# Side-chain swaps in a nanobody modeled against ribosomal protein eL20

Target, large ribosomal subunit protein eL20 from a Candidatus Bathyarchaeota archaeon: MPWLIDMNIHLYTVKGKLRTGRQIISFRKIIPGTKIGDVIEKVYCELGSRHKVKRRQIIIEEIAEKML

Starting binder, a nanobody (VHH) of 126 residues: QVQLVESGGGLVQAGGSLRLSCAASGRGFSSLTMGWFRQAPGKEREIVGAISYDGRIRYYADSVRGRVTISRDYAQNTVYLQMNSLKPEDTAVYYCAADVSRSFGYAHDEGAYDYWGQGTQVTVSS

In silico complex, binder last:
């Protein structure tokens, strides 16, 4: 459905840090979304599940729109 | 009740740098999401970037990615837009805006912002 691409779905680069015990690990993810709020929630869900961390251990620092 | 005053605009050569300031007066600066927008002649106003109320989350539009940095100073109730590697395409009136919501989910949307400054002109010559 090519016309659905213009429904405000954009790629976002999200940078931040994961607090895992005493370590702090930087992350950089590319996440599709229609709003910054959706992208933020997707990052929490993906990183929380993948790294077995809670939302307070995931620190989002920067979001930037990425052109395709 | 928030009042915003932009400053720091002016004429700069391409490749140069400029720092814009947005002084906020009134209560609640530390509860405000702050945004920078710009409007070039003949174009619609567009997001440049935004910073969350606690300063931890920043958003940047793709057109300025890697060239701008947003910061805020809670002691001075001021938000800054540092612009580097300026291009003639960056020529615009730059506006500071404030959203009383603590949510960053709509920080890219000008409709989310309740208070606006009068703007400061930035002109980038070739």
């Amino acid at each position: 459905m090519p016309w659905l691409i213009d429904m405000n779905i954009h790629l976002y680069t999200v940078k931040g840090k994961l607090r895992t015990g005493r370590q702090i690990i930087s992350f950089r993810k590319i996440i599709p979304g229609t709003k910054i709020g959706d992208v933020i929630e997707k990052v929490y869900c993906e990183l929380g599940s993948r790294h077995k961390v809670k939302r307070r251990q995931i620190i989002i620092e920067e979001i930037a729109e990425k052109m395709l | 009740q928030v009042q915003l005053v932009e400053s720091g605009g002016g004429l700069v050569q391409a490749g140069g740098s400029l720092r814009l300031s947005c002084a906020a007066s009134g209560r609640g600066f530390s509860s405000l999401t702050m945004g920078w927008f710009r409007q070039a002649p003949g174009k619609e106003r567009e997001i440049v970037g935004a910073i969350s109320y606690d300063g931890r989350i920043r958003y940047y539009a793709d057109s300025v990615r890697g060239r701008v940095t947003i910061s805020r100073d809670y002691a001075q109730n001021t938000v800054y837009l540092q612009m580097n590697s300026l291009k003639p395409e960056d020529t615009a009136v730059y506006y500071c805006a404030a959203d009383v919501s603590r949510s960053f989910g709509y920080a890219h949307d000008e409709g989310a912002y309740d208070y606006w400054g009068q703007g400061t002109q930035v002109t980038v010559s070739s």

The site comprises the target's strand residues Tyr12 and Ile59 through Lys66, helix residues Ile36, Gly37 and Ile40, and loop residues Lys35 and Met67. Numbering runs sequentially along each chain, without an antibody scheme. All structures here are computed, and every effect on binding is a prediction drawn from them rather than a measurement.

Each mutant is made from, and compared with, the best design so far, called the incumbent. The first incumbent is the starting binder, which the modeling cannot place reliably on the target.

Mutant 1. When Arg56Lys is put into the binder, predicted affinity for the target holds. The swap trades one long, positive side chain for another in CDR2. Neither version settles into a dependable position, so there are no contacts to compare, and the starting binder remains the incumbent.

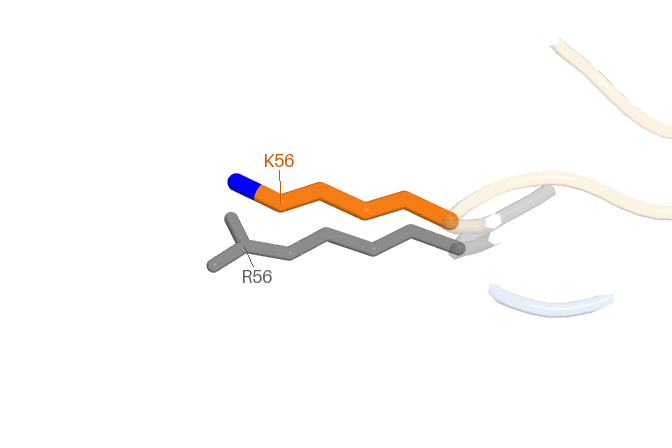
Arg56Lys, with no target residue near enough to draw; close-ups show the old side chain in gray, the new one in orange and target residues in blue. Throughout, dashed lines are the polar contacts of just the one model drawn; only those that persist from model to model count as bonds in the text.

Mutant 2. If the binder undergoes Tyr59Arg + His108Leu, its complex is predicted to form less readily. CDR2 exchanges an aromatic ring for a positive charge, and CDR3 exchanges a polar ring for a hydrophobic branch. The binding geometry is uncertain before and after, so contacts cannot explain the decline. Both swaps are dropped.

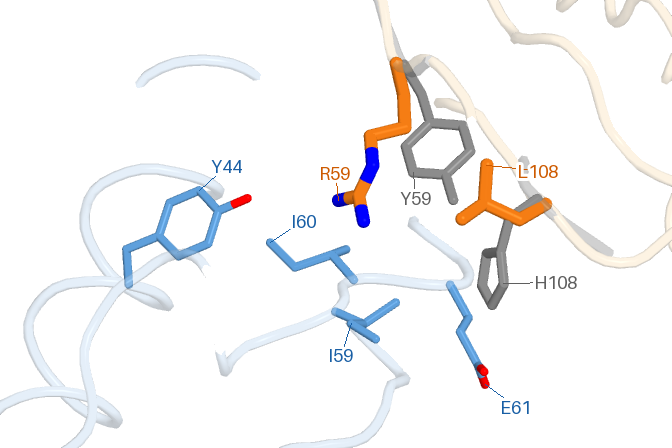
Tyr59Arg + His108Leu, with the old binder laid onto the new pose, near target Tyr44, Ile59, Ile60 and Glu61.

Mutant 3. With Ile57Thr + His108Gln, the binder is predicted to improve on the incumbent. A well-defined complex now appears. In CDR2, Thr57 rests against target Ile60 and hydrogen-bonds to its backbone. In CDR3, Gln108 lies against target Lys35 and Ile36 and hydrogen-bonds to the Ile36 backbone. Both side chains plausibly suit spots where exposed backbone adjoins a hydrophobic residue, but their contributions cannot be separated. Both are carried forward.

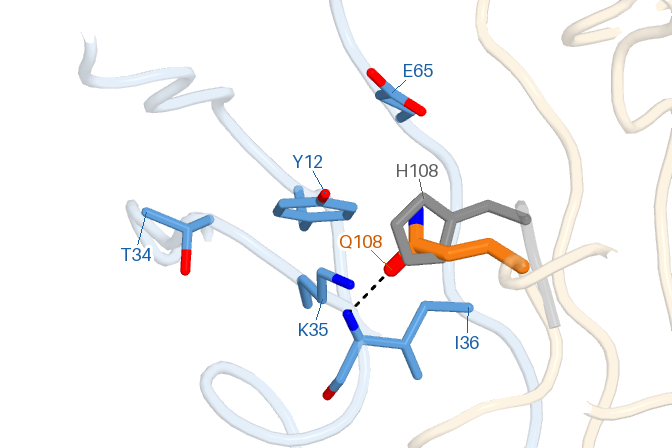
His108Gln beside target Tyr12, Thr34, Lys35, Ile36 and Glu65.

Mutant 4. The binder is modified by Gln108Glu, and its computed affinity holds steady. Glutamate preserves the glutamine's contacts with target Lys35 and Ile36 and adds a hydrogen bond to target Tyr12. It also brings a negative charge close to target Glu65, and that repulsion may cancel the gain. Gln108 stays.

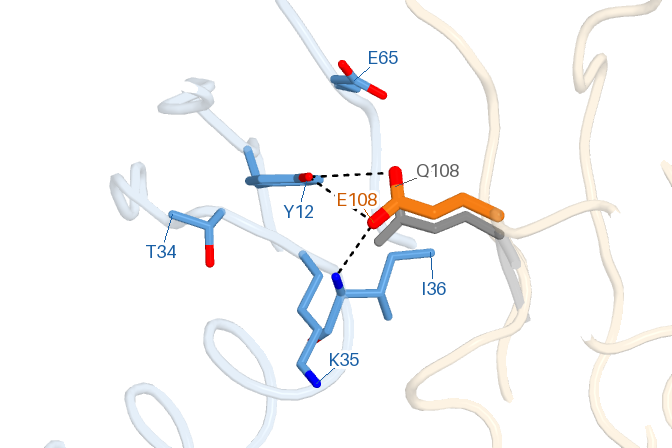
Gln108Glu beside target Tyr12, Thr34, Lys35, Ile36 and Glu65.

Mutant 5. Predicted binding after Phe104Asp is much weaker. The CDR3 phenylalanine sits against Ile40 on the target's helix, whereas the aspartate mutant has no reliable placement at all. A short, charged side chain is probably a poor substitute for a ring covering a hydrophobic surface. Phe104 is retained.

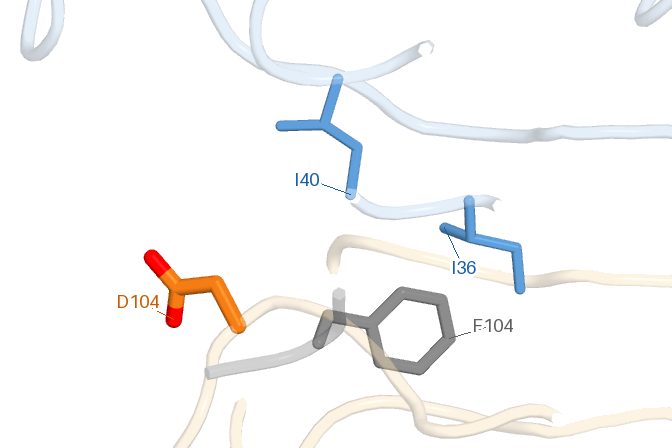
Phe104Asp, laid onto the earlier design's pose, near target Ile36 and Ile40.

Mutant 6. When Tyr59Phe is put into the binder, predicted affinity rises. The tyrosine contacts target Ile36, Ile63 and Glu65 and hydrogen-bonds to Glu65. Phenylalanine gives up that bond, keeps the packing and also reaches target Tyr12.

The binder's framework gains contacts too: the Asp62 backbone hydrogen-bonds to target Glu65, while Arg65 bonds to the Glu65 backbone and leans on target Lys66. Removing the hydroxyl may let the ring seat better in this largely hydrophobic patch. The mutant becomes the incumbent.

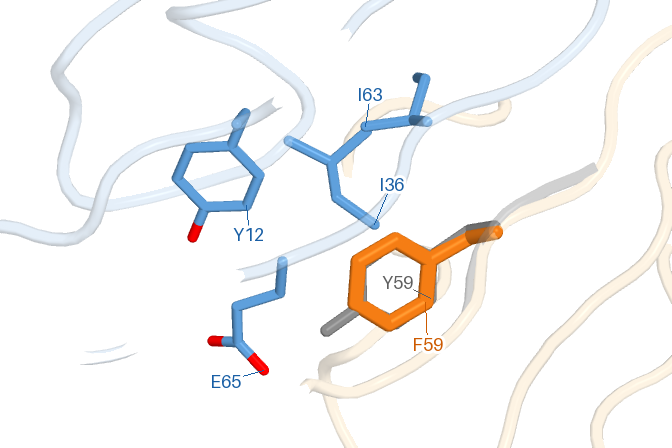
Tyr59Phe among target Tyr12, Ile36, Ile63 and Glu65.

Mutant 7. If the binder undergoes Tyr106Asp, its complex is expected to form more readily. The CDR3 tyrosine has no lasting contact with the target, but aspartate forms a salt bridge with target Lys35, a likely source of the gain. Elsewhere, binder Gln108 acquires a hydrogen bond to target Tyr12, and binder Arg65 loses its packing against target Lys66. Asp106 is carried forward.

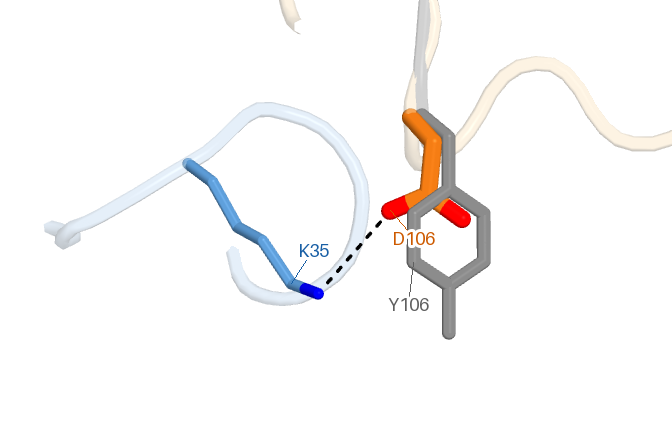
Tyr106Asp beside target Lys35.

Mutant 8. With Arg56Lys, now on this incumbent, the binder shows essentially no predicted change. Arginine only grazes target Ile59, Ile60 and Glu61, and lysine grazes Ile60 and Glu61. Such glancing contact probably leaves little to gain or lose. Arg56 stays.

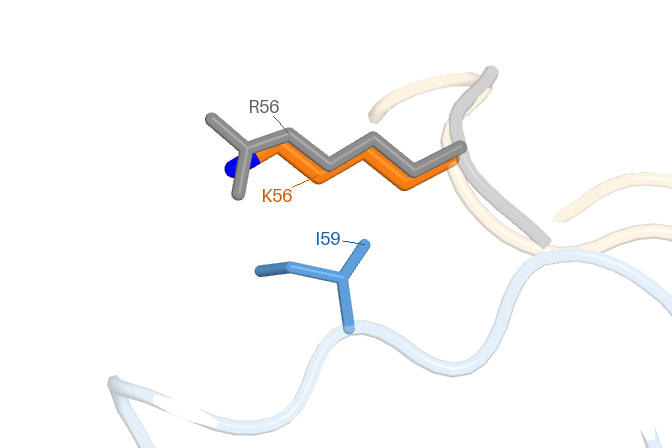
Arg56Lys beside target Ile59.

Mutant 9. The binder is modified by Arg58Ser + Phe59Trp, and its computed affinity falls sharply. In the incumbent, the Arg58 backbone pairs with the backbone of target Glu61 and Ile63, and Phe59 occupies the adjacent hydrophobic patch. The mutant has no dependable binding geometry. Tryptophan may be too bulky, or serine may support the paired strand less well; this mutant cannot distinguish the two. Neither swap is kept.

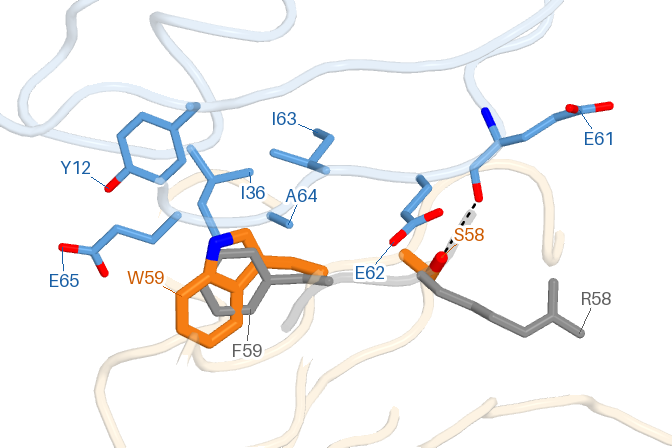
Arg58Ser + Phe59Trp near target Tyr12, Ile36 and Glu61 through Glu65.

Mutant 10. Predicted binding after Asp106Leu is much weaker. Leucine cannot form the salt bridge to target Lys35, and the complex is no longer well defined. The missing bridge is unlikely to be the whole explanation, since the earlier Tyr106 design keeps a defined position without it. Leucine may also fit the CDR3 loop poorly. Asp106 remains.

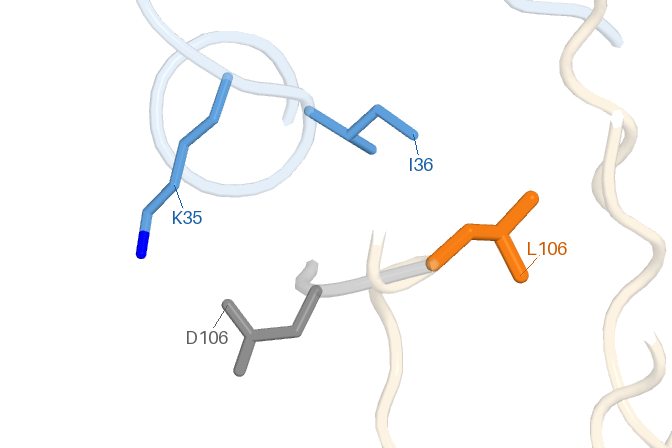
Asp106Leu, laid onto the earlier design's pose, near target Lys35 and Ile36.

Mutant 11. When Phe59Leu is put into the binder, predicted affinity falls steeply. Leucine still touches target Ile36 and Ile63 but no longer reaches Tyr12 or Glu65. CDR3 also loses its hold on target Lys35, both the Asp106 salt bridge and the Gln108 packing. The broad ring thus appears to support contacts beyond its own, and Phe59 is retained.

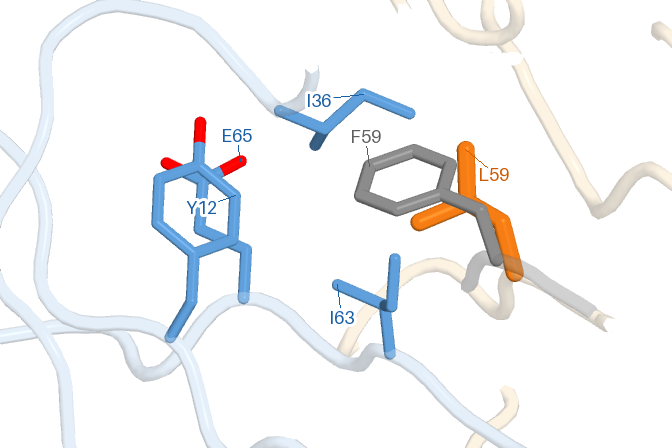
Phe59Leu among target Tyr12, Ile36, Ile63 and Glu65.

Mutant 12. If the binder undergoes Arg56Met, its complex is predicted to form about as readily. Methionine brushes target Ile59, Ile60 and Glu61 just as arginine does, suggesting that the positive charge matters little here. Binder Asp62 gains a hydrogen bond to the backbone of target Met67, without evident benefit. The incumbent is unchanged.

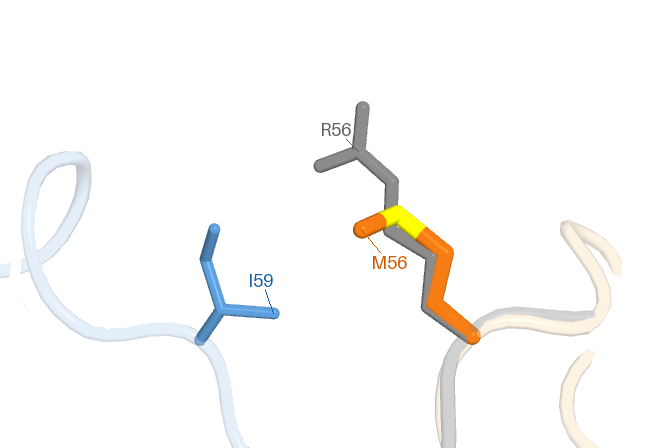
Arg56Met beside target Ile59.

Mutant 13. With Phe59Ile, the binder is predicted to fall far behind the incumbent. The ring's packing against target Tyr12, Ile36, Ile63 and Glu65 gives way to an uncertain placement of the whole binder. Together with the leucine result, this suggests that hydrophobicity alone is insufficient and that the patch favors a flat ring of this size. The swap is dropped.

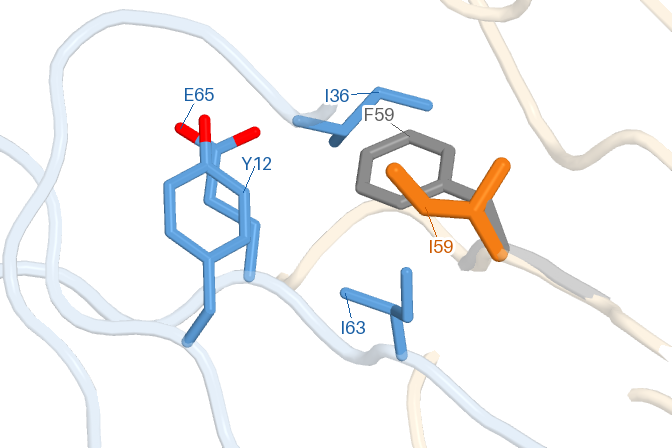
Phe59Ile near target Tyr12, Ile36, Ile63 and Glu65.

Mutant 14. The binder is modified by Arg56Tyr + Phe104Leu, and its computed affinity drops substantially. Tyr56 skims target Ile60 and Glu61, much as arginine does. Phe104 lies against target Ile36 and Ile40, whereas leucine only brushes Ile36, and binder Gln108 loses its packing against target Lys35. Reduced coverage of the helix is the likelier cause, given the tolerance seen at binder position 56, although neither swap is tested alone. Both are discarded.

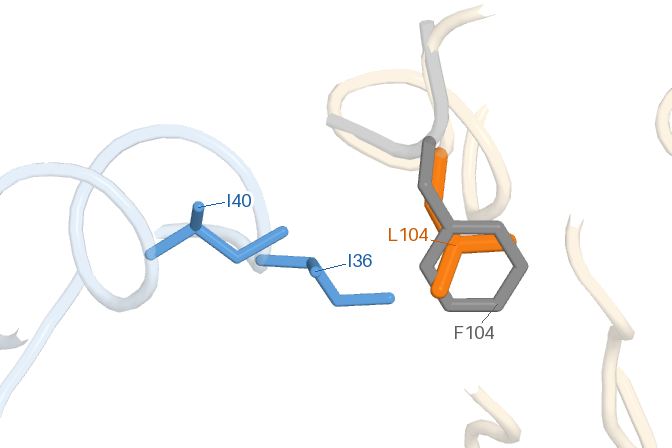
Phe104Leu near target Ile36 and Ile40.

Mutant 15. Predicted binding after Thr33Asn + Asp99Ser is stronger. Neither position, in CDR1 and CDR3 respectively, makes sustained contact with the target before or after. Binder Arg65 regains its packing against target Lys66, but the contacts do not otherwise explain the improvement. An indirect effect on loop shape is possible, and neither swap can be credited alone. Both enter the incumbent.

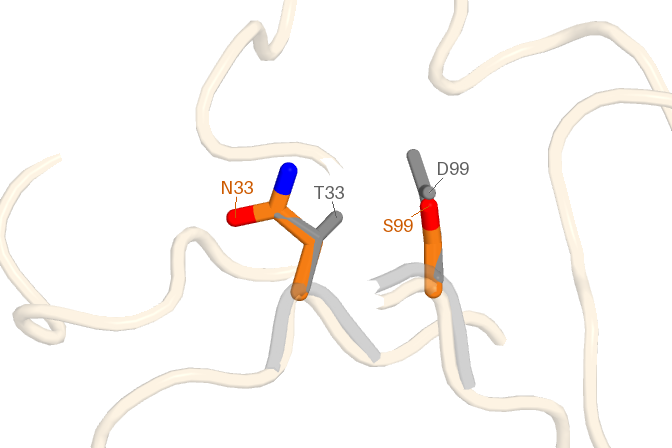
Thr33Asn + Asp99Ser, with no target residue near enough to draw.

Mutant 16. When Arg56Lys is put into this incumbent, predicted affinity holds. Arginine here rests on target Ile59, while lysine makes only passing contact with target Ile60 and Glu61. The Ile59 contact therefore seems to contribute little. Arg56 stays.

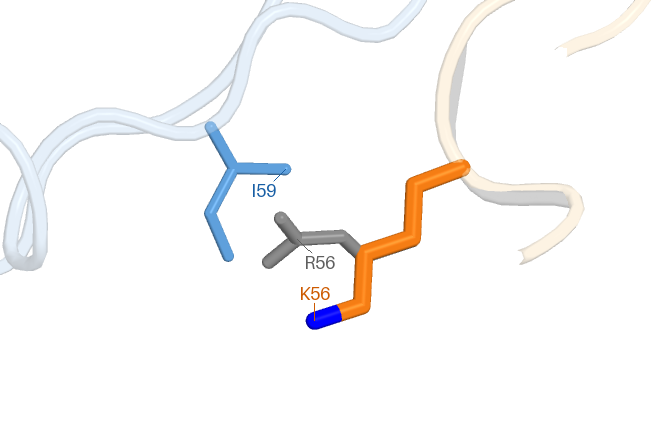
Arg56Lys beside target Ile59.

Mutant 17. If the binder undergoes Arg58Leu, its complex is expected to form less readily. The backbone hydrogen bonds to target Glu61 and Ile63 persist, and binder Asp62 even gains bonds to the backbone of target Glu65 and Met67. These contacts do not account for the decline. Arginine may offer a general attraction to the nearby target Glu61 and Glu62, although no salt bridge is seen. Arg58 is retained.

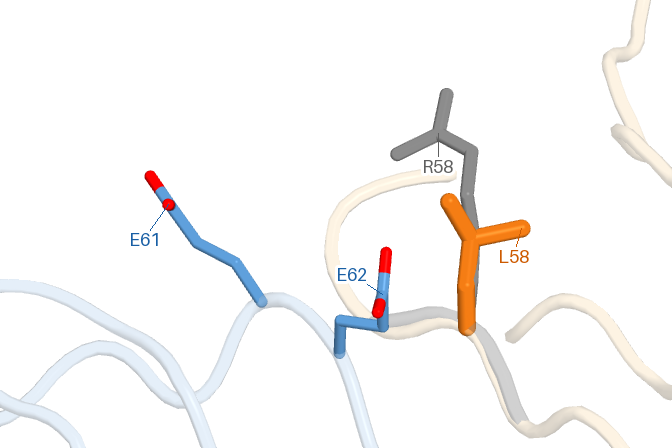
Arg58Leu beside target Glu61 and Glu62.

The best design overall is mutant 15, which carries Thr33Asn + Ile57Thr + Tyr59Phe + Asp99Ser + Tyr106Asp + His108Gln. Its interface is modeled with confidence, and its predicted binding is far better than that of the starting binder.

Final binder: QVQLVESGGGLVQAGGSLRLSCAASGRGFSSLNMGWFRQAPGKEREIVGAISYDGRTRFYADSVRGRVTISRDYAQNTVYLQMNSLKPEDTAVYYCAASVSRSFGDAQDEGAYDYWGQGTQVTVSS

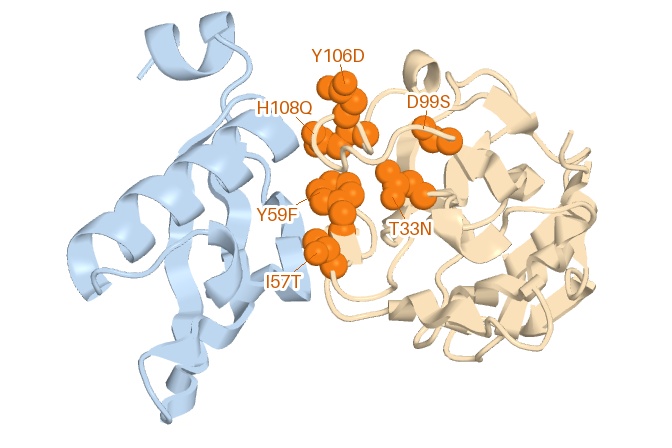
The whole final complex, with the target in pale blue, the binder in pale orange and side chains that differ from the start as orange spheres.

For this target, the predictions favor a binder that runs alongside the strand from Ile60 to Glu65. Binder Arg58 and Tyr60 pair backbone to backbone with target Glu61, Ile63 and Glu65, Thr57 adds a hydrogen bond at target Ile60, and framework Asp62 and Arg65 cover the strand's far end. Binder position 59 favors phenylalanine against target Tyr12, Ile36, Ile63 and Glu65, with tyrosine second. Position 58 favors arginine over leucine, while position 56 accepts arginine, lysine or methionine.

Around the target's helix, the binder's Gly105 backbone bonds to target Gly37, and position 108 suits glutamine, which bonds to target Tyr12 and the Ile36 backbone; glutamate offers no advantage. The predictions also favor phenylalanine at binder position 104, facing target Ile40, and aspartate at 106, facing target Lys35. Neither appears among the final model's contacts, so their support comes from the earlier mutants. Binder Asn33 and Ser99 are favored as a pair, without a clear structural reason. The side chains predicted to be worth avoiding are leucine or isoleucine at 59, aspartate and probably leucine at 104, and leucine at 58 or 106.